Client: A phenylalanine juts from a helix of my target, a protein adenylyltransferase, and I have a 90-residue minibinder modelled against that site.

Target: MDAISTLKEHEKLIRQKFGVKRIGIFGSFARGEEREDSDLDVLVEFEEGQKTFDNYMDLKFYLEDLFGRDVDLVTEKALKRQLKDIIMKEVVYA

Starting binder: SEAMKRYLKRRFYRYKPFPERFVKRVIREYAEKNLSEEDKKAIEILVIIFLILIALVEKEVNKGNPDPKVIQALYQALLNIIEELKKLLQ

Modelled complex:
């Protein structure tokens, strides 16, 4: 089961439980270049007022349990301006 | 309430393994990447602030009457620091 399909299967629960507006995969997994030890790069947008440390950490731990690997959970504010356009073109949303 | 105190303390200690892992990752990437001197100094300062904030949350959750608003503010600052460190290390 590939990463984006798995994410899509859980999207409704993720949105409801963690206050997520949008969630997608970028980086090596989105490009099909992942190695066995690659982290899963996840871009998340939280609903207004829902970007909290608790929601961020609980979502990160949920995804790490779901995918069985480290997850680099990235909000839009964590994106370097120079890379934002590249990452936004590559991201595959659930 | 006593239920609120237990919740705040339990949640902090459930998250506690993350700060050490995150700092180790930051240190590794700091050493591996070709960062400007300006970015290196910013990262060093932000790691210190991150660790201070973790210590302040730990202190607050262990008080006899912890203040949830103080904890919320400290956690929001922590999330902001995480976001800035990730941005600097891209």
């Amino acid at each position: 089961m590939d990463a984006i399909s798995t994410l899509k299967e859980h999207e409704k629960l993720i949105r409801q439980k963690f206050g997520v507006k949008r969630i997608g995969i970028f980086g090596s997994f989105a490009r099909g270049e992942e190695r066995e030890d690659s982290d899963l790069d996840v871009l998340v947008e939280f609903e207004e007022g829902q970007k909290t440390f608790d929601n961020y950490m609980d979502l990160k731990f949920y995804l790490e349990d779901l995918f069985g690997r480290d997850v680099d959970l990235v909000t839009e504010k964590a994106l370097k301006r120079q890379l934002k356009d590249i990452i936004m073109k590559e991201v595959v949303y659930a | 309430s006593e239920a609120m105190k237990r919740y705040l303390k339990r949640r902090f200690y459930r998250y506690k393994p993350f700060p050490e892992r995150f700092v180790k990752r930051v240190i590794r990437e700091y050493a591996e990447k070709n960062l400007s001197e300006e970015d290196k100094k910013a990262i060093e300062i932000l790691v210190i602030i991150f660790l201070i904030l973790i210590a302040l949350v730990e202190k607050e959750v262990n008080k006899g009457n912890p203040d949830p608003k103080v904890i919320q503010a400290l956690y929001q600052a922590l999330l902001n620091i995480i976001e800035e460190l990730k941005k600097l290390l891209q």

Consultant: That is the target's Phe53. The binder's first helix lies along the same target helix, while its third runs past Phe53 toward the target's Ala78 and Lys80. Every structure and binding verdict here comes from computation, not experiment.

Client: What does L78M do in the binder's third helix?

Consultant: Predicted affinity is higher. Methionine packs on the target's Phe53 as leucine does, and its flexible chain may fit the ring better. Elsewhere, binder Arg14 gains target Phe61 and binder Ile82 loosens from target Tyr56. This mutant becomes the current lead.

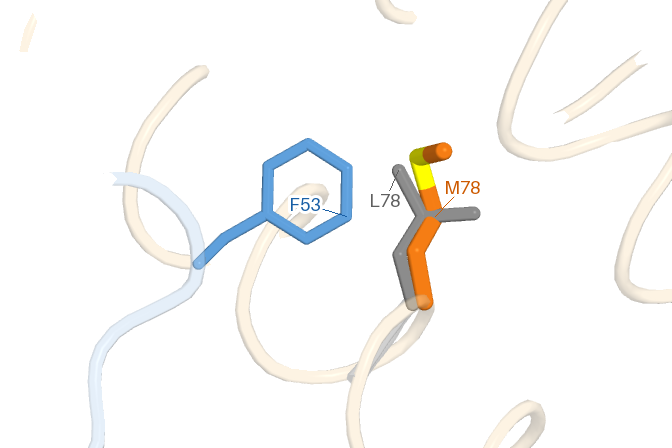
L78M beside Phe53, with the old side chain gray, the new one orange and the target blue. Dashes in these pictures mark polar contacts in a single prediction; a bond that most other predictions lack is treated as absent in the text.

Client: What about Y15R, in the first helix?

Consultant: It is predicted to bind far worse, with no reliable pose. Tyr15 lies against the target's Phe53, Asp54, Met57 and Phe61 and hydrogen-bonds to Asp54. Arginine might suit the acid, but probably cannot replace a ring on that largely hydrophobic surface.

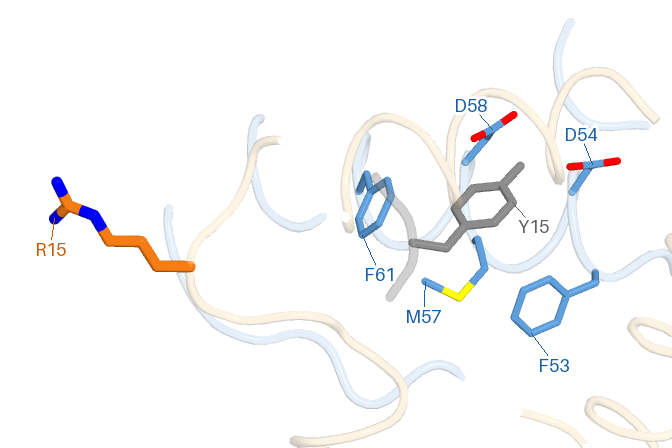
Y15R laid onto the earlier pose, near target Phe53, Asp54, Met57, Asp58 and Phe61.

Client: And I82L with K87D, in the third helix?

Consultant: The modelled interface deteriorates sharply. Leu82 packs on target Tyr56, which isoleucine only grazes. Asp87 gives up lysine's contact with target Leu79 but hydrogen-bonds to the backbone of target Lys80 and Arg81. These contacts don't explain the loss, and neither replacement can be singled out.

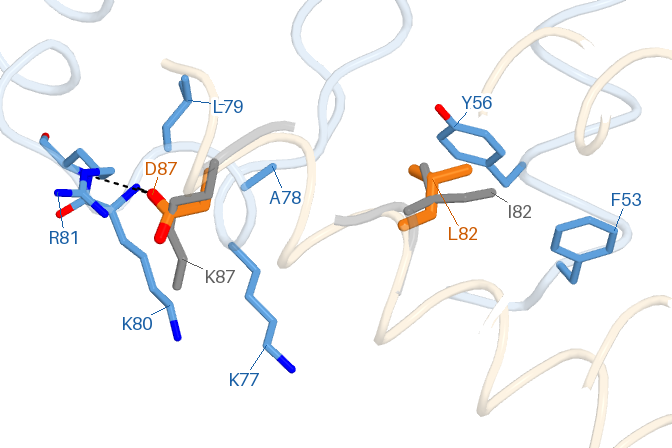
I82L and K87D with target Tyr56, Ala78, Leu79, Lys80 and Arg81.

Client: Does A73S, on that same helix, matter?

Consultant: It is predicted to be neutral. Neither alanine nor serine holds a steady contact with the target. Binder Gln76 gains a hydrogen bond to the backbone of target Lys51, without evident benefit.

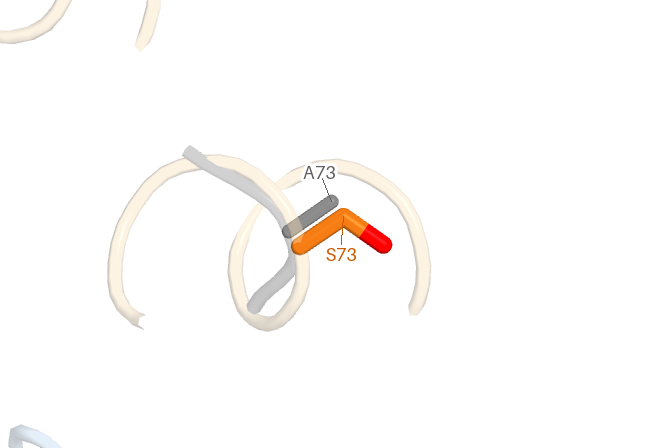
A73S, with no target residue close enough to draw.

Client: How does R14F fare in the first helix?

Consultant: The predicted effect is strongly negative, and no convincing pose emerges. Arg14 rests on target Phe61 in the current lead and pairs with target Asp58 in the starting design. A ring next to Phe61 sounds attractive, but the spot may need arginine's charge or flexibility.

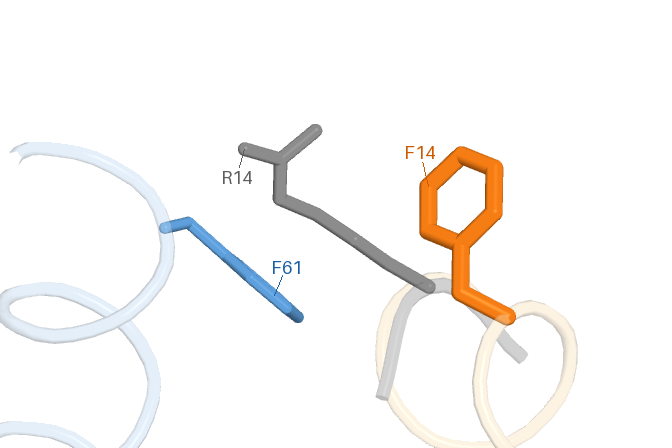
R14F laid onto the earlier pose, beside target Phe61.

Client: And R11L, a turn earlier?

Consultant: Predicted affinity is much lower, with the binder's placement uncertain. Arg11 forms salt bridges with the target's Asp54 and Asp58. Leucine cannot, which likely leaves those acids poorly compensated.

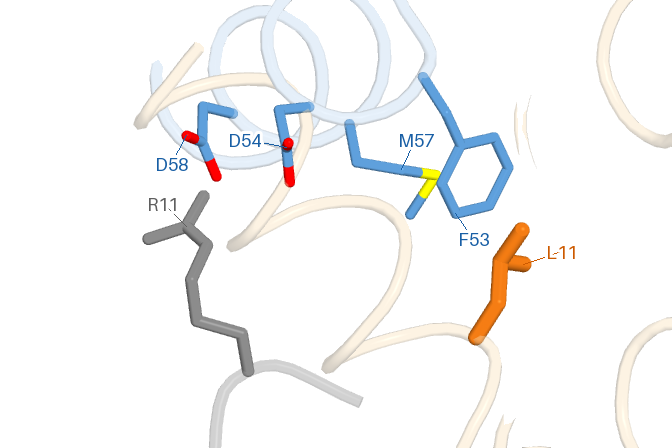
R11L laid onto the earlier pose, near target Asp54 and Asp58.

Client: What about K87I, late in the third helix?

Consultant: Predicted binding is essentially unchanged. Isoleucine keeps lysine's packing on the target's Ala78 and Lys80, though it loses target Leu79 and a backbone hydrogen bond to Ala78. The positive charge seems dispensable here.

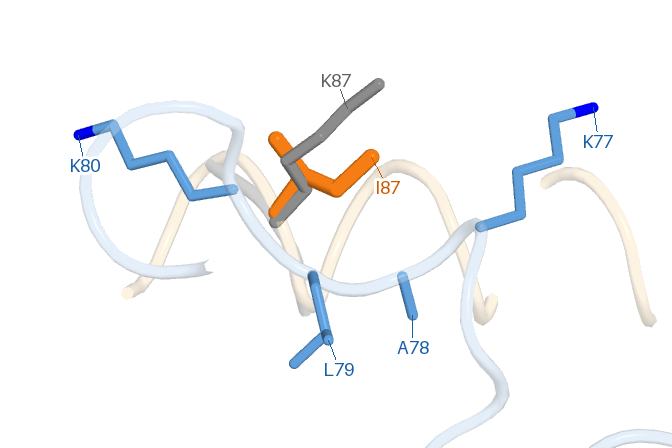
K87I beside target Lys77, Ala78, Leu79 and Lys80.

Client: Suppose the first helix takes F18W and E20L together.

Consultant: The modelled interface improves. Tryptophan covers the target's Tyr56, Met57 and Lys60, as phenylalanine does, but with a broader ring. Position 20 has no lasting target contact either way. Binder Arg11 and Tyr15 add packing on target Asp54 and Asp58, respectively. Tryptophan is the likelier cause, though the pair is not separated. Both replacements enter the current lead.

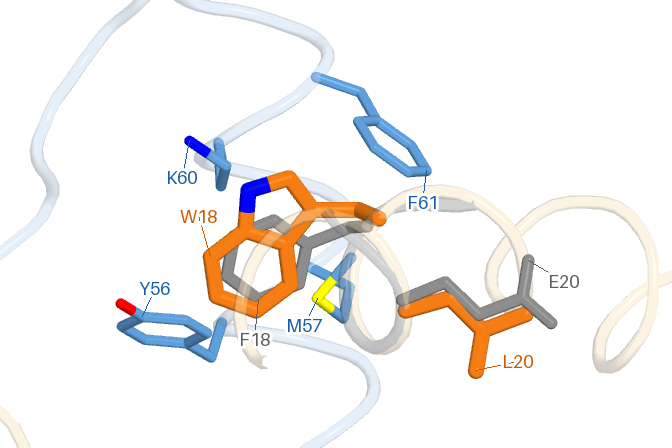
F18W and E20L, with target Tyr56, Met57, Lys60 and Phe61.

Client: How does Y15L compare with that?

Consultant: This mutant is predicted to bind worse. Leucine keeps the target's Met57 and Phe61, but loses Phe53 and tyrosine's hydrogen bonds to Asp54 and Asp58. Binder Arg14 also loses its salt bridge to Asp58. Hydrophobicity apparently does only part of tyrosine's job.

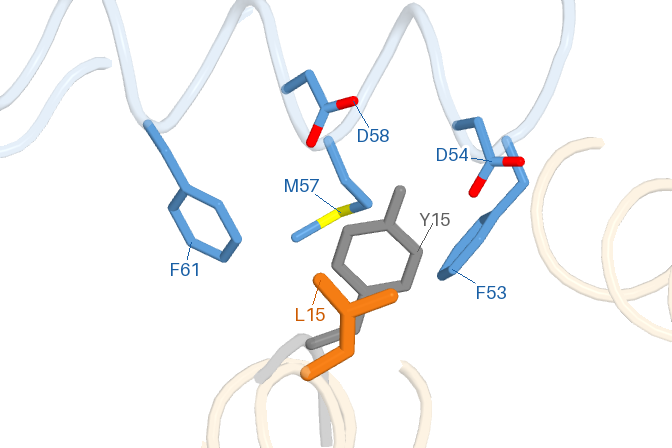
Y15L among target Phe53, Asp54, Met57, Asp58 and Phe61.

Client: What of Y75F in the third helix, with Q90M at the binder's tip?

Consultant: Together they are predicted to be neutral. Either ring at 75 packs on target Phe53. Methionine retains glutamine's packing on the target's Leu79, Lys80 and Leu83, and the main-chain hydrogen bond to Lys80. Only the side-chain hydrogen bonds go, perhaps offset by new packing from binder Trp18 and Ile82.

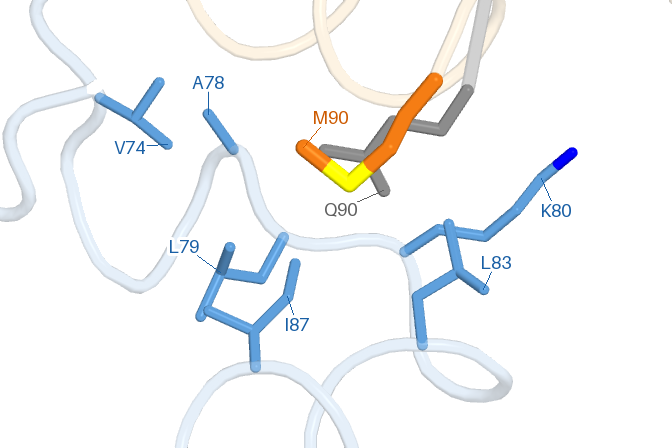
Q90M near target Ala78, Leu79, Lys80 and Leu83.

Client: What happens with M78R?

Consultant: It is predicted to be highly deleterious. Arginine still reaches target Phe53, but the pose shifts, and binder Tyr15, Lys86 and Gln90 each lose a contact. A spot that accepts leucine and methionine probably resists burying a charge.

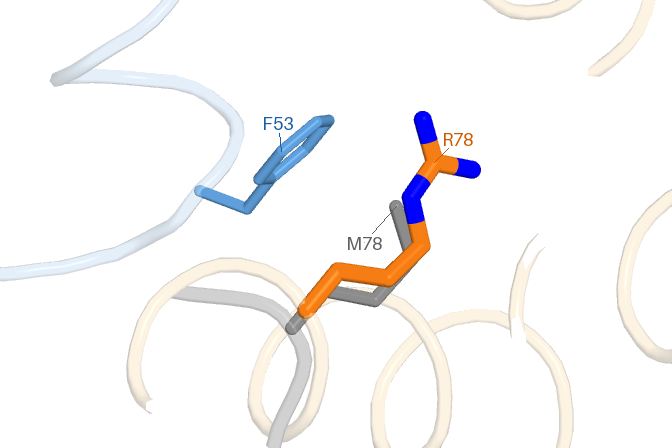
M78R beside target Phe53.

Client: And Y75F by itself?

Consultant: Predicted affinity stays about level. The ring packs on target Phe53 with or without its hydroxyl, so that group appears to add little.

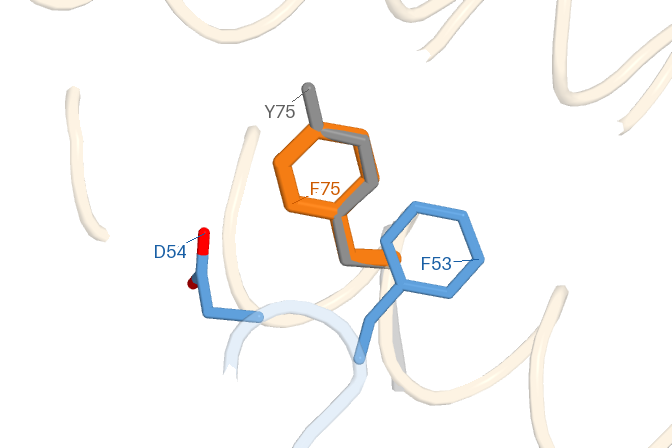
Y75F near target Phe53 and Asp54.

Client: How about R11M combined with K87L?

Consultant: The predicted effect is negative. Methionine only brushes target Asp58, forfeiting arginine's salt bridges, and binder Arg14 loses its own. Leu87 keeps lysine's packing on the target's Ala78, Leu79 and Lys80. Given R11L and K87I, I suspect the missing charge at 11, though this pair cannot prove it.

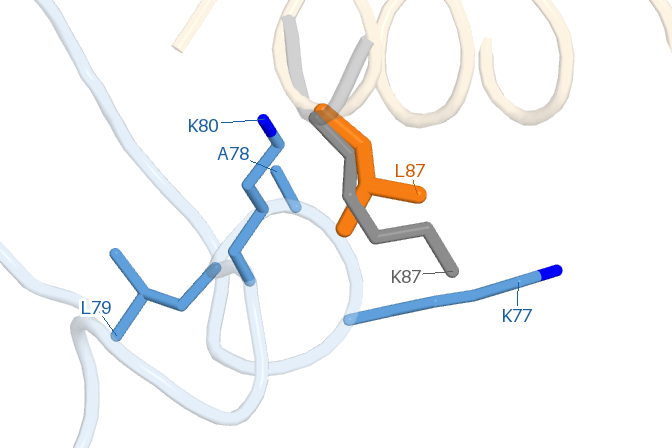
K87L beside target Lys77, Ala78, Leu79 and Lys80.

Client: What do W18R and L79V do, one on each contacting helix?

Consultant: Predicted affinity falls steeply. Arg18 touches target Phe61 in place of tryptophan's Tyr56, Met57 and Lys60. The shorter Val79 keeps the target's Lys51 and Phe53 but loses Thr52 and Tyr56. Binder Tyr15 loses contacts too. Both replacements reduce hydrophobic coverage, so either could be responsible.

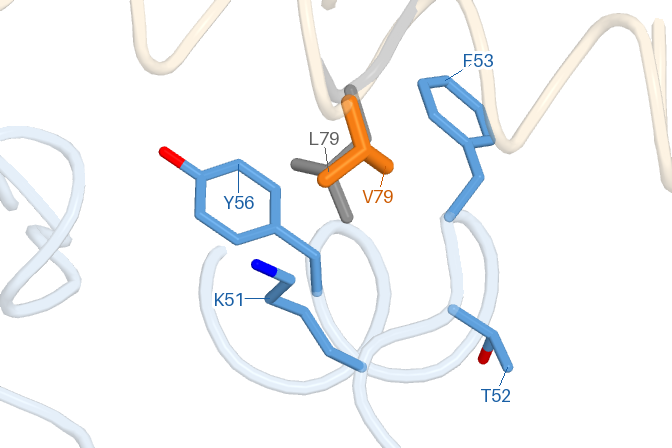
L79V with target Lys51, Thr52, Phe53 and Tyr56.

Client: And Y75K with K86E, along the third helix?

Consultant: The pair is predicted to bind much worse. Lys75 stays on target Phe53 and even gains a salt bridge to target Asp54. At 86, however, lysine's salt bridge with target Asp72 gives way to acid facing acid. Repulsion is a plausible cause, although losing the ring at 75 may contribute.

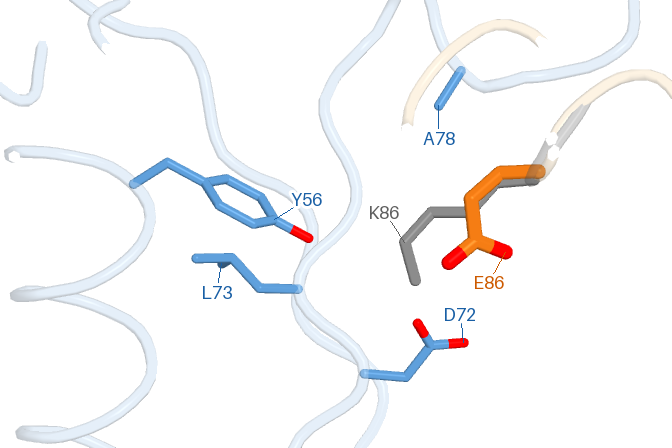
K86E near target Tyr56, Asp72, Leu73 and Ala78.

Client: What about R11K and R25G in the first helix?

Consultant: The modelled interface holds roughly steady. Lys11 keeps the salt bridge to target Asp58 while losing Asp54, and Gly25 drops arginine's bridge to target Asp39. That suggests a positive charge at 11 suffices and the Asp39 pairing is expendable.

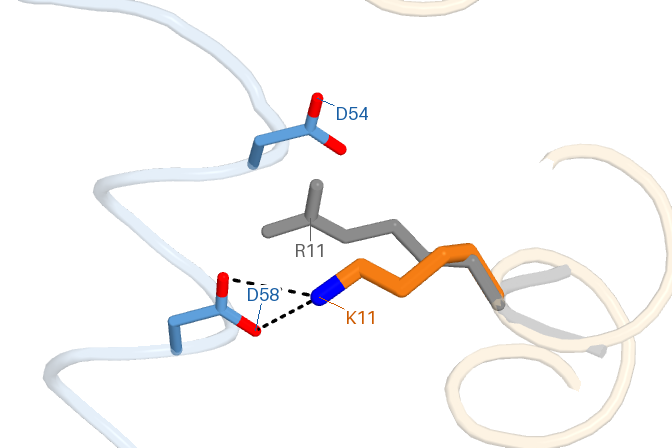
R11K beside target Asp54 and Asp58.

Client: How do L79E and E83D fare, a turn apart in the third helix?

Consultant: Their predicted effect is severely negative. Glu79 gains a salt bridge with target Lys51 but loses leucine's packing on target Thr52 and Tyr56. Asp83 preserves glutamate's salt bridge to Lys51 and hydrogen bond to target Thr75. An acid against target Phe53 is the likelier problem, but neither replacement appears alone.

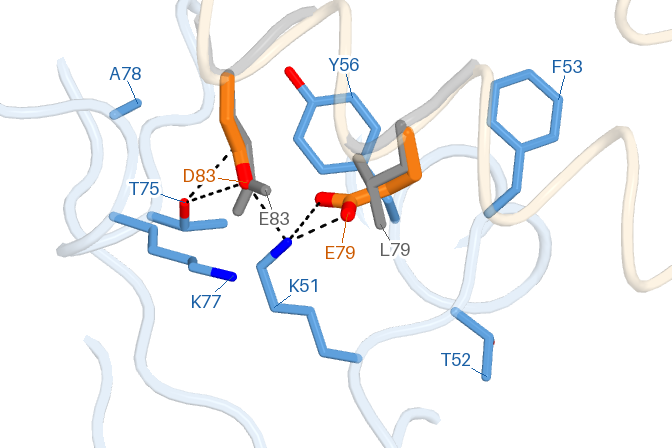
L79E and E83D with target Lys51, Thr52, Phe53, Tyr56 and Thr75.

Client: Does P19A change anything in the first helix?

Consultant: It is predicted to make little difference. Proline just skims the target's Phe53 and Met57, and alanine makes no stable contact. Binder Arg14 and Tyr15 lose polar links to target Asp58 without apparent cost, so not every such link is essential.

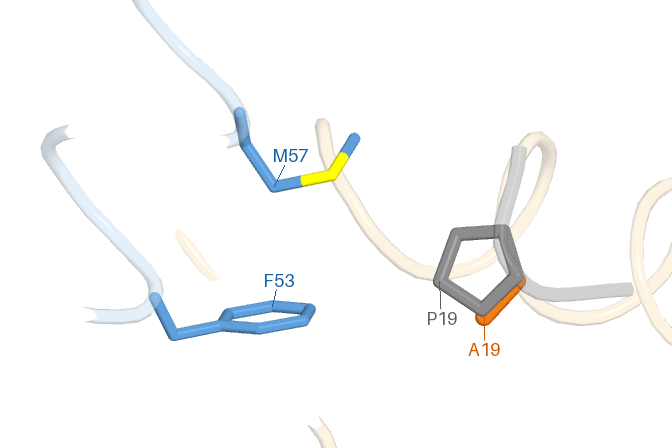
P19A near target Phe53 and Met57.

Client: And Q72A, in the third helix?

Consultant: The predicted effect is neutral. Neither side chain engages the target consistently, so trimming it probably removes nothing useful.

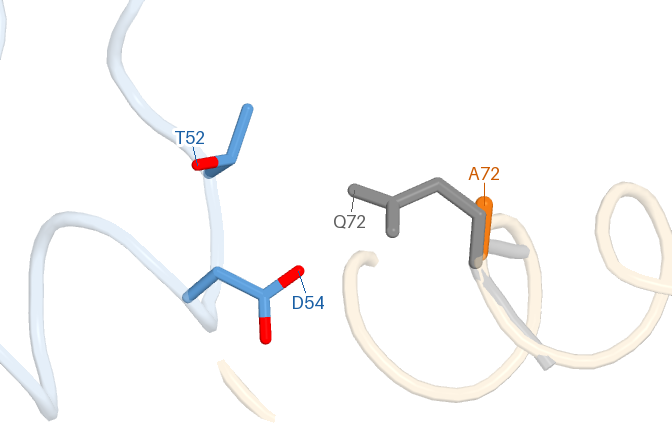
Q72A near target Thr52 and Asp54.

Client: Which design comes out best?

Consultant: The one carrying L78M, F18W and E20L. It is predicted to bind far better than the starting binder, with a confidently modelled interface.

Final binder: SEAMKRYLKRRFYRYKPWPLRFVKRVIREYAEKNLSEEDKKAIEILVIIFLILIALVEKEVNKGNPDPKVIQALYQAMLNIIEELKKLLQ

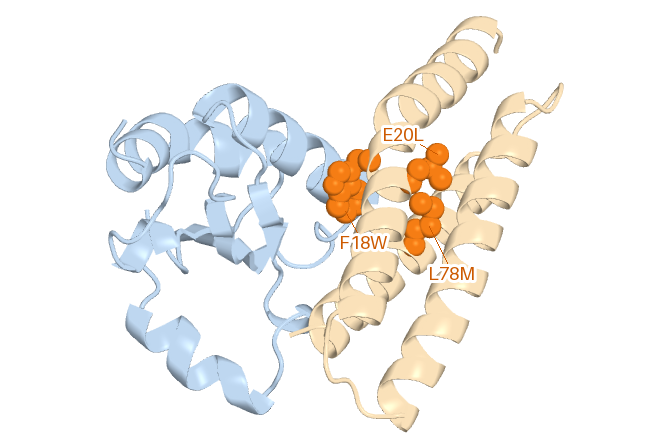
The final complex, with the target pale blue, the binder pale orange and side chains that differ from the start as orange spheres.

Client: So what does this target want from a binder?

Consultant: The predictions favor hydrophobic cover over the target's Phe53, Tyr56 and Met57. On the binder, that means methionine at 78, leucine at 79, an aromatic ring at 75 and a large one at 18, although the evidence for 18 and 79 comes from paired replacements. Position 15 does best as tyrosine, which combines packing with hydrogen bonds to the target's Asp54 and Asp58.

Around that core, they favor arginine or lysine at 11 and arginine at 14, facing those acids, and probably Lys86 opposite target Asp72. Binder Glu83 pairs with target Lys51, though its importance is not isolated. Positions 19, 25, 72, 73, 87 and 90 look more forgiving, at least toward uncharged replacements.

They disfavor charges in the hydrophobic core, nonpolar side chains at 11, phenylalanine at 14 and, probably, an acid facing target Asp72. In these models, a new salt bridge does not rescue a mutant that also gives up a core hydrophobic residue.